A phenylalanine in a loop offers its aromatic ring at one side of the binding site on this target, a methylated-DNA--protein-cysteine methyltransferase from Bacteroidota. Nearby helices present a mixture of hydrophobic and polar side chains. All structures and binding outcomes here are model predictions, and experiments might show something different.

Target sequence: MNEVFKQQVWEITKLVPKGRVTSYGAIAKAVGFPNHSRHVGKAMGGCPKDVPAHRVISSSGTLSVPEFQVKLEAEGIEVENFRIKNFRKLFWNPLDEL

Starting minibinder, 94 residues: SKEERQAVEDFRQLFRAASVELAKDPTEANMNKQLRKLAKIGEKHSGVLTPDLVQGLKNFFKIFMRKALSGEITFDEAEELFIEYVRSAIASHN

Predicted starting complex, target first:
Amino acid sequence: MNEVFKQQVWEITKLVPKGRVTSYGAIAKAVGFPNHSRHVGKAMGGCPKDVPAHRVISSSGTLSVPEFQVKLEAEGIEVENFRIKNFRKLFWNPLDEL
Amino acid sequence: SKEERQAVEDFRQLFRAASVELAKDPTEANMNKQLRKLAKIGEKHSGVLTPDLVQGLKNFFKIFMRKALSGEITFDEAEELFIEYVRSAIASHN
Repeated sequence: MNEVFKQQVWEITKLVPKGRVTSYGAIAKAVGFPNHSRHVGKAMGGCPKDVPAHRVISSSGTLSVPEFQVKLEAEGIEVENFRIKNFRKLFWNPLDEL
Repeated sequence: SKEERQAVEDFRQLFRAASVELAKDPTEANMNKQLRKLAKIGEKHSGVLTPDLVQGLKNFFKIFMRKALSGEITFDEAEELFIEYVRSAIASHN
């Protein structure tokens, strides 16, 4: 189960478009386990290089991984004090978008 | 259990039939028609699947079917990936 869960998290994460972001909780819900947002976070820590982990952040719009700011800014996302500006507008919810 | 095996078989039969229909008519309207059939199977087996897991089934049905329709993987490969998710979802409920 843990390995299947990680693979499904990665599959959804690969669908997050450049210039958009989603949350750990939104991915957890989309995989069918809404209470597993912390497990989604752990899956990001070991993800393959083709998984855009920098597009998955807290539901508050705050980055916990400082090096993701550069990657997000390269995609045209404004970040100030580790917070995504216009987070609500840039939010990609897999339940709405898939 | 017997219900768990029946649920897996119902989802496999749906995916297989849907593959034939979507290969002929890959419209969003037809995808939504197949997803409504999937939801009915989820309701039939509500004893082994939560509403959250049924939403996950819908999401992965779309993901794997679209991979097959685009040619990234075969329909047989997509069916097995989907059934792997179905089995995992049912196991987590118990």

That phenylalanine is the target's F33. The binder's third helix runs from this loop past target Q8, E11, I12 and L15 and also meets the terminal L98, while its fourth helix reaches target V4, Q8 and F33. Each variant is built from, and compared with, the best design so far, called the reference. Replacements are always in the binder.

The first variant combines F60Q and K62R in helix 3. F60 rests against target Q8, I12 and V31, while K62 lies along target L98 and hydrogen-bonds to its backbone. The variant comes out far behind in the prediction, with no reliable placement on the target. Losing the ring may cost hydrophobic contact, though arginine could also fit poorly.

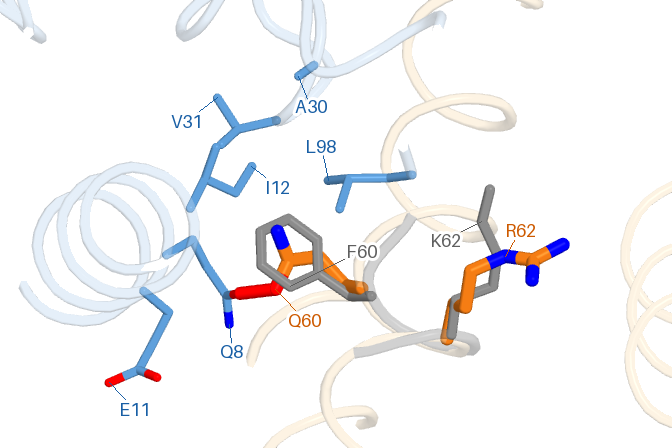
F60Q and K62R near target Q8, I12, V31 and L98, with old side chains gray, new ones orange and target residues blue. Here and below, any dashes link polar atoms that lie close in one sampled model; the description keeps to bonds found in a majority of the models.

K62I and R66V replace the same lysine and an arginine that only grazes target L98. Together they are predicted to impair binding greatly. Neither new residue keeps a lasting contact, and isoleucine's side chain cannot donate the lysine's hydrogen bond, a plausible source of the loss.

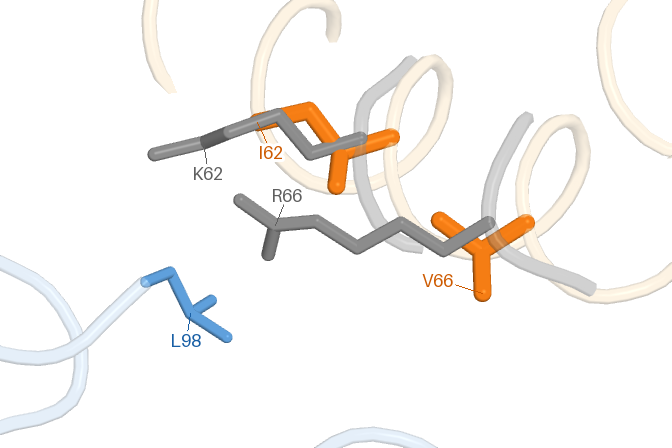
K62I and R66V beside target L98.

Next come N59Y and S92I. N59 hydrogen-bonds to the backbone of target A30 and touches L98; S92, in helix 4, sits against target F33. By the score, this variant is far inferior. Y59 reaches target I12, L15, P94 and L98, I92 meets target N2 and F33, and binder A89 also gains F33. However, the hydrogen bond disappears and binder I63 loses target L15, suggesting that tyrosine crowds its neighbor.

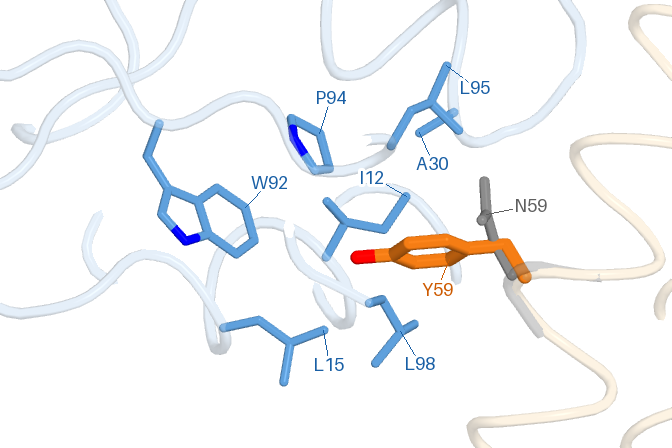
N59Y among target I12, L15, A30, P94 and L98.

D52E, L53E and F64S all fall in helix 3. D52 touches target P34, L53 covers target G32 and F33, and F64 brushes target Q8. The model finds this variant much less likely to bind and cannot place it confidently. A carboxylate is probably a poor substitute for leucine beside an aromatic ring, although the other replacements may contribute.

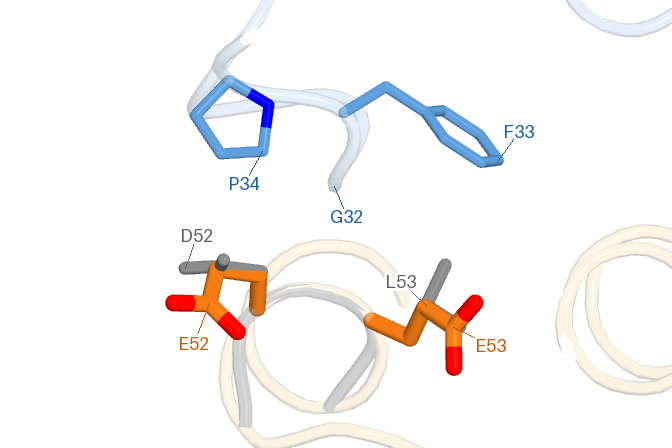
D52E and L53E overlaid on the reference pose, by target G32, F33 and P34.

Another variant carries K62E, I63N and K67F. K62 holds target L98, I63 leans on target L15, and K67 forms a salt bridge with target E11. The variant falls far behind in the prediction. No dependable complex emerges, perhaps because a hydrogen bond donor, a hydrophobic contact and a charge pair are removed at once.

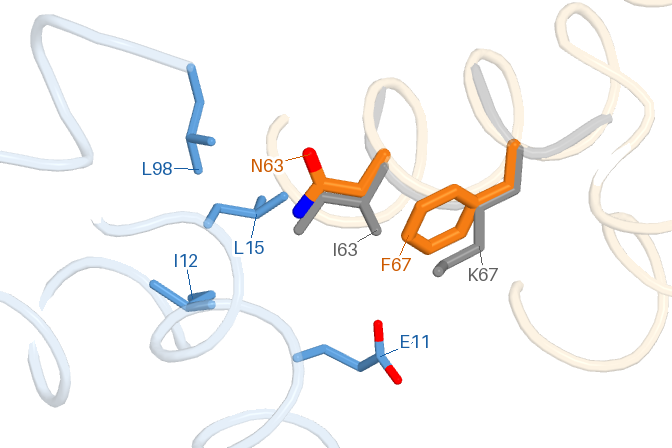
I63N and K67F overlaid on the reference pose, near target E11, I12, L15 and L98.

F60Y and I63F add a hydroxyl to the ring facing target Q8, I12 and V31 and enlarge the residue on target L15. The result is inferior by the score. The binder docks differently, with Y60 against the target's L63, S64, V65, P66 and F82, and binder F63 on target P66. The original site may not accommodate the extra bulk.

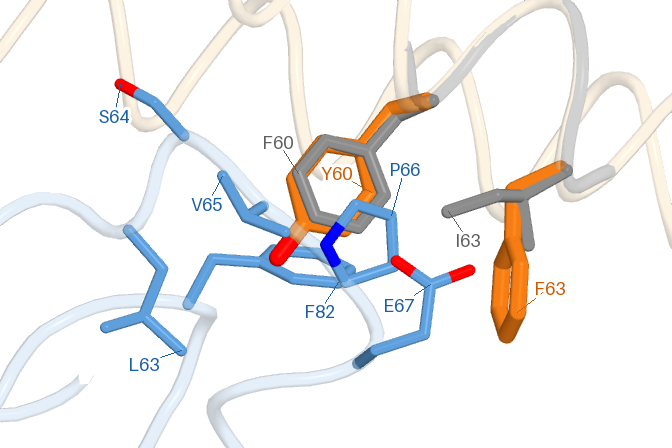
F60Y and I63F by target L63, V65, P66 and F82, with the reference binder overlaid on the variant's pose.

S46R changes a loop residue with no regular target contact, and F60N replaces the ring lying on target Q8, I12 and V31. This pair is predicted to improve binding, and both enter the reference. N60 touches target Q8 and hydrogen-bonds to it, while binder Y85 gains target V4 and F5, and binder S88 gains F5. The short amide may suit Q8 and let helix 4 settle closer, but an effect of R46 cannot be excluded.

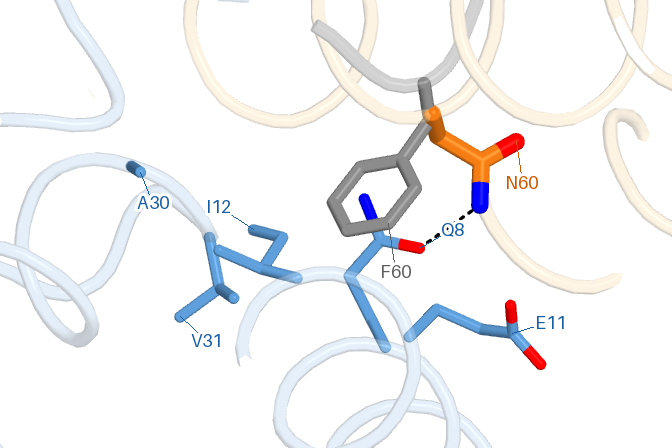
F60N with target Q8, I12 and V31.

From there, N59V, N60F and S88F are made together. N59 hydrogen-bonds to the target's A30 backbone and touches L98, N60 bonds to target Q8, and S88 bonds to target N2 while touching V4 and F5. The variant comes out ahead in the prediction and becomes the reference. F88 spreads across target N2, V4, F5 and F33, as binder Y85 gives up V4 and F5. The restored F60 regains its earlier partners, and V59 makes only glancing contacts. Burying hydrophobic surface plausibly outweighs the lost hydrogen bonds, though no single replacement can take the credit.

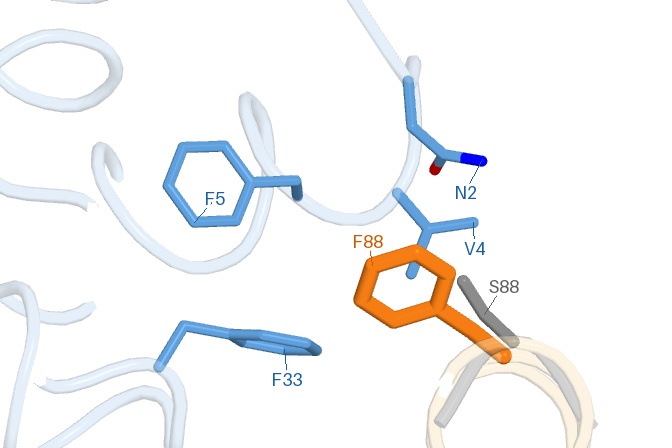
S88F among target N2, V4, F5 and F33.

E84R and Y85N alter helix 4, where E84 touches target V4, and Y85 lies on target Q8 and hydrogen-bonds to the backbone of V31. By the model, this variant is more likely to bind, so both replacements carry forward. R84 only skims V4, whereas N85 hydrogen-bonds to Q8. Binder V59 now rests on target I12, and binder F88 adds Q8. A smaller residue at 85 may let the surrounding surfaces fit more closely.

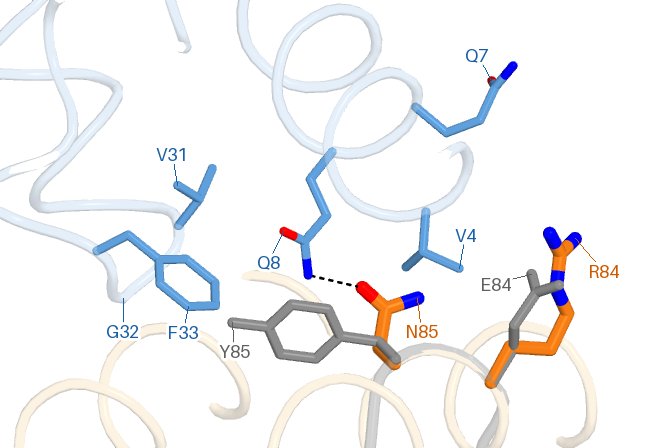
Y85N and E84R near target V4, Q8 and V31.

F60L, K62E and F88L change the ring on target Q8, I12 and V31, the lysine on target L98, and the ring spanning target N2, V4, F5, Q8 and F33. Binding is predicted to be severely impaired, and no trustworthy pose is found. Leucines may fill the space less fully, and glutamate may be repelled by the target's terminal carboxylate.

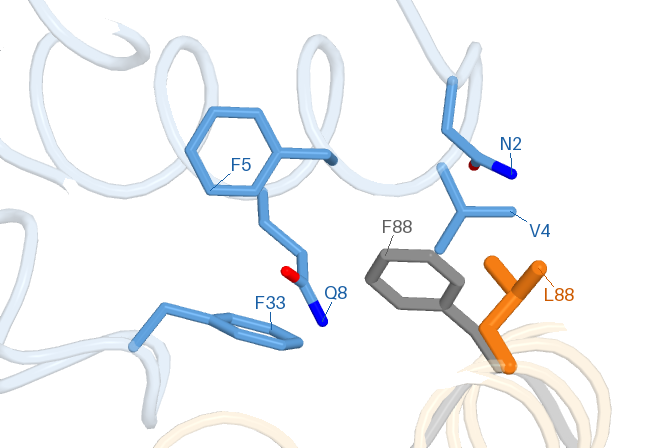
F88L overlaid on the reference pose, among target V4, F5, Q8 and F33.

R66Q and F88K replace the arginine at the fringe of target L98 and the ring between target F5 and F33. This variant is less likely to bind, by the model. Q66 makes no lasting contact, and K88 keeps target N2 and V4 but loses F5, Q8 and F33, although binder N85 gains packing against Q8. A charged, flexible chain probably covers this largely hydrophobic patch poorly.

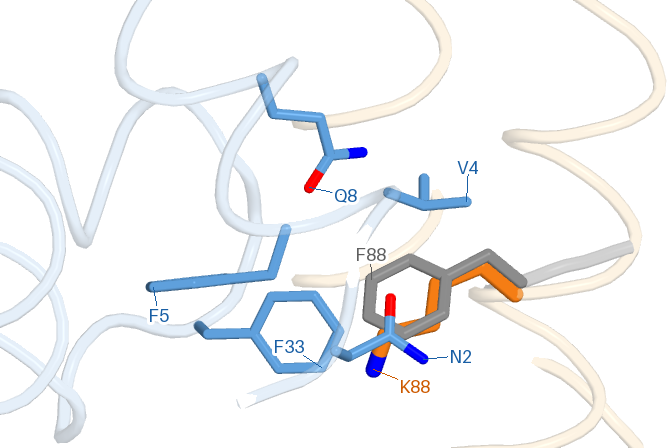
F88K with target N2, V4, F5, Q8 and F33.

G56F, K62F and R66I put hydrophobic side chains along helix 3. G56 lightly touches target A30, V31 and G32, while K62 bonds to target L98 and R66 grazes it. The score rates the variant far inferior, and its position on the target is uncertain. A ring may not fit where glycine approaches the target, and the lysine's hydrogen bond is removed as well.

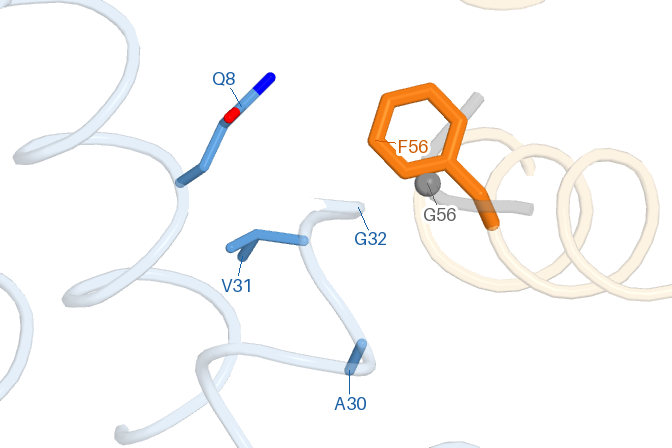
G56F beside target A30, V31 and G32.

F60N, K62R and F88I replace the ring on target Q8, I12 and V31, the lysine on target L98, and the ring spanning target F5 and F33. The model finds this variant much less likely to bind and gives no reliable pose. Since N60 is accommodated earlier, suspicion falls more on R62, I88 or the combination.

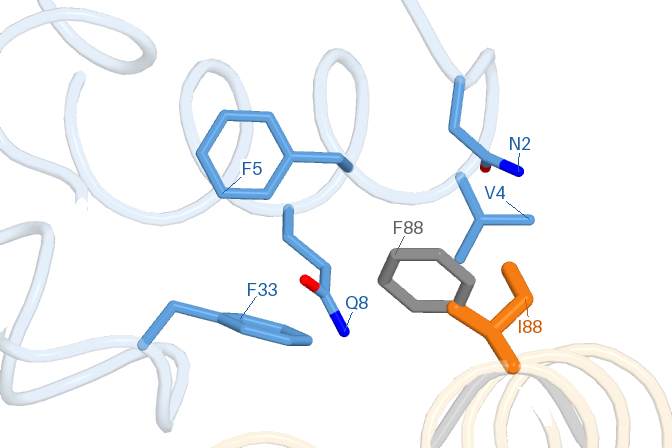
F88I overlaid on the reference pose, among target V4, F5, Q8 and F33.

R84T and N85V revisit the residues that skim target V4 and hydrogen-bond to target Q8. The variant comes out about level in the prediction, so the reference stays. T84 rests on V4 and V85 on Q8. Binder V59 and I63 gain target A30 and L98 respectively, while binder F88 loses Q8. The new packing seems to offset what is lost.

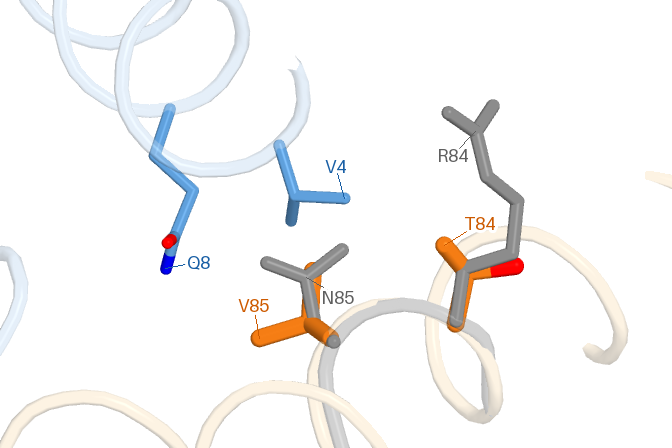
N85V and R84T beside target V4 and Q8.

I63R and K67Q act on the isoleucine against target L15 and the lysine paired with target E11. They are predicted to impair binding. R63 keeps L15 and takes over the salt bridge, Q67 hardly reaches E11, and binder R84 settles on target V4. Relocating the charge pair apparently does not make up for the original arrangement of a hydrophobic residue and a separate lysine.

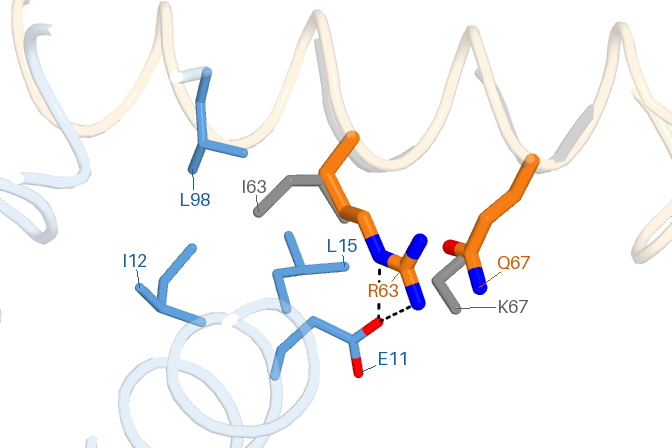
I63R and K67Q near target E11, I12 and L15.

N30V and Q34Y in helix 2 accompany T50S in a loop, all at positions without sustained target contact. By the score the variant is about equal, and it is not carried forward. The new residues also stay off the target, which likely explains the result; binder R84 gains contact with target V4 to no evident benefit.

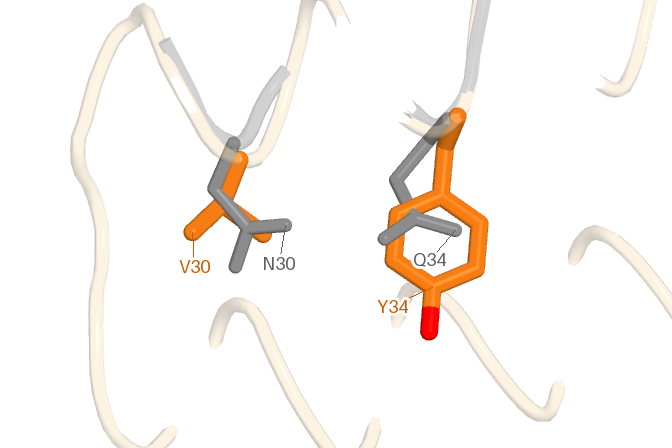
N30V and Q34Y, with no target residue near enough to draw.

L53Q, V59W and I63N replace aliphatic residues lying on target F33, I12 and L15, respectively. The prediction puts this variant far behind, without a convincing docked structure. The amides probably weaken the hydrophobic face of helix 3, and tryptophan, like tyrosine earlier, may be too large for position 59.

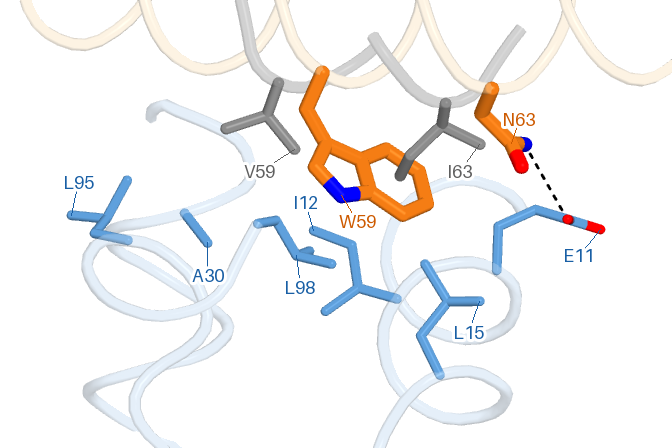
V59W and I63N among target I12, L15, A30 and L98.

F60M and N85S change the ring on target Q8, I12 and V31 and the asparagine bonded to Q8. The model finds the variant about as likely to bind, leaving the reference in place. M60 touches only Q8, and S85 preserves the hydrogen bond. Binder V59 gains target A30 and binder I63 gains target I12, but binder F88 loses Q8 and binder K67 nears the like charge of target K14. These shifts may roughly cancel.

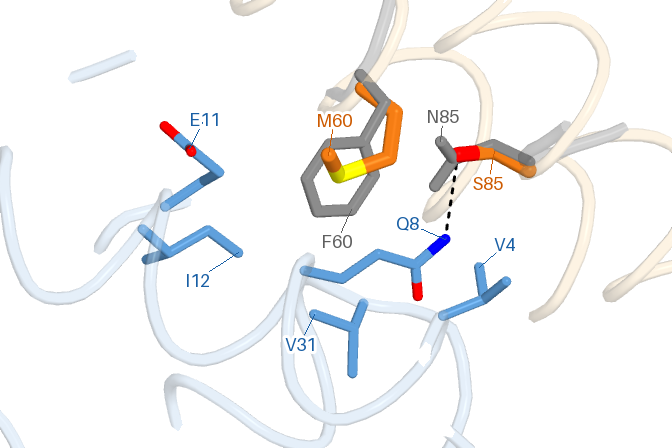
F60M and N85S with target V4, Q8, I12 and V31.

D52E, G56A and K62D alter the aspartate on target P34, the glycine grazing target A30 to G32, and the lysine bonded to target L98. This variant is far inferior by the score. E52 shifts to target G32, which binder L53 also gains, and A56 meets target V31, but D62 has no stable partner. Losing the hold on L98 is a likely cause, though not an isolated one.

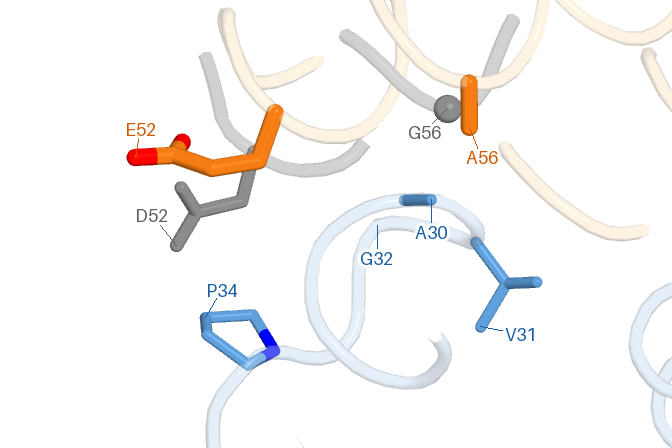
G56A and D52E beside target A30, V31, G32 and P34.

The best design overall is the reference formed when E84R and Y85N join S46R, N59V and S88F, with F60 restored. It comes out far ahead of the start in the prediction, and its interface is modelled with confidence.

Final sequence: SKEERQAVEDFRQLFRAASVELAKDPTEANMNKQLRKLAKIGEKHRGVLTPDLVQGLKVFFKIFMRKALSGEITFDEAEELFIRNVRFAIASHN

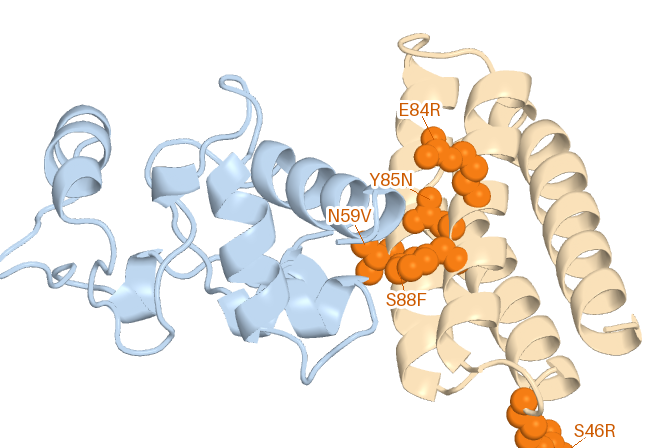
The final complex, with the target pale blue, the binder pale orange and side chains that differ from the start as orange spheres.

The predictions favor a hydrophobic face on helix 3, with binder L53 on target F33, a compact V59 on target I12, and I63 on target L15. On helix 4, they favor phenylalanine at 88, spanning target V4, F5 and F33. Binder positions 60 and 85, around target Q8, allow more choice. Phenylalanine at 60 also covers target I12 and V31, but asparagine and methionine each serve in some combinations, and asparagine, serine or valine can occupy 85.

At the edge of the site, the model prefers lysine at binder 62 for the backbone of target L98, and lysine at 67 for target E11. Every variant lacking K62 falls far behind, even with arginine there, although each also carries other replacements. With the same caution about combined changes, the predictions argue against large rings at 56 or 59, polar or charged residues at 53 or 63, and aliphatic residues or lysine at 88.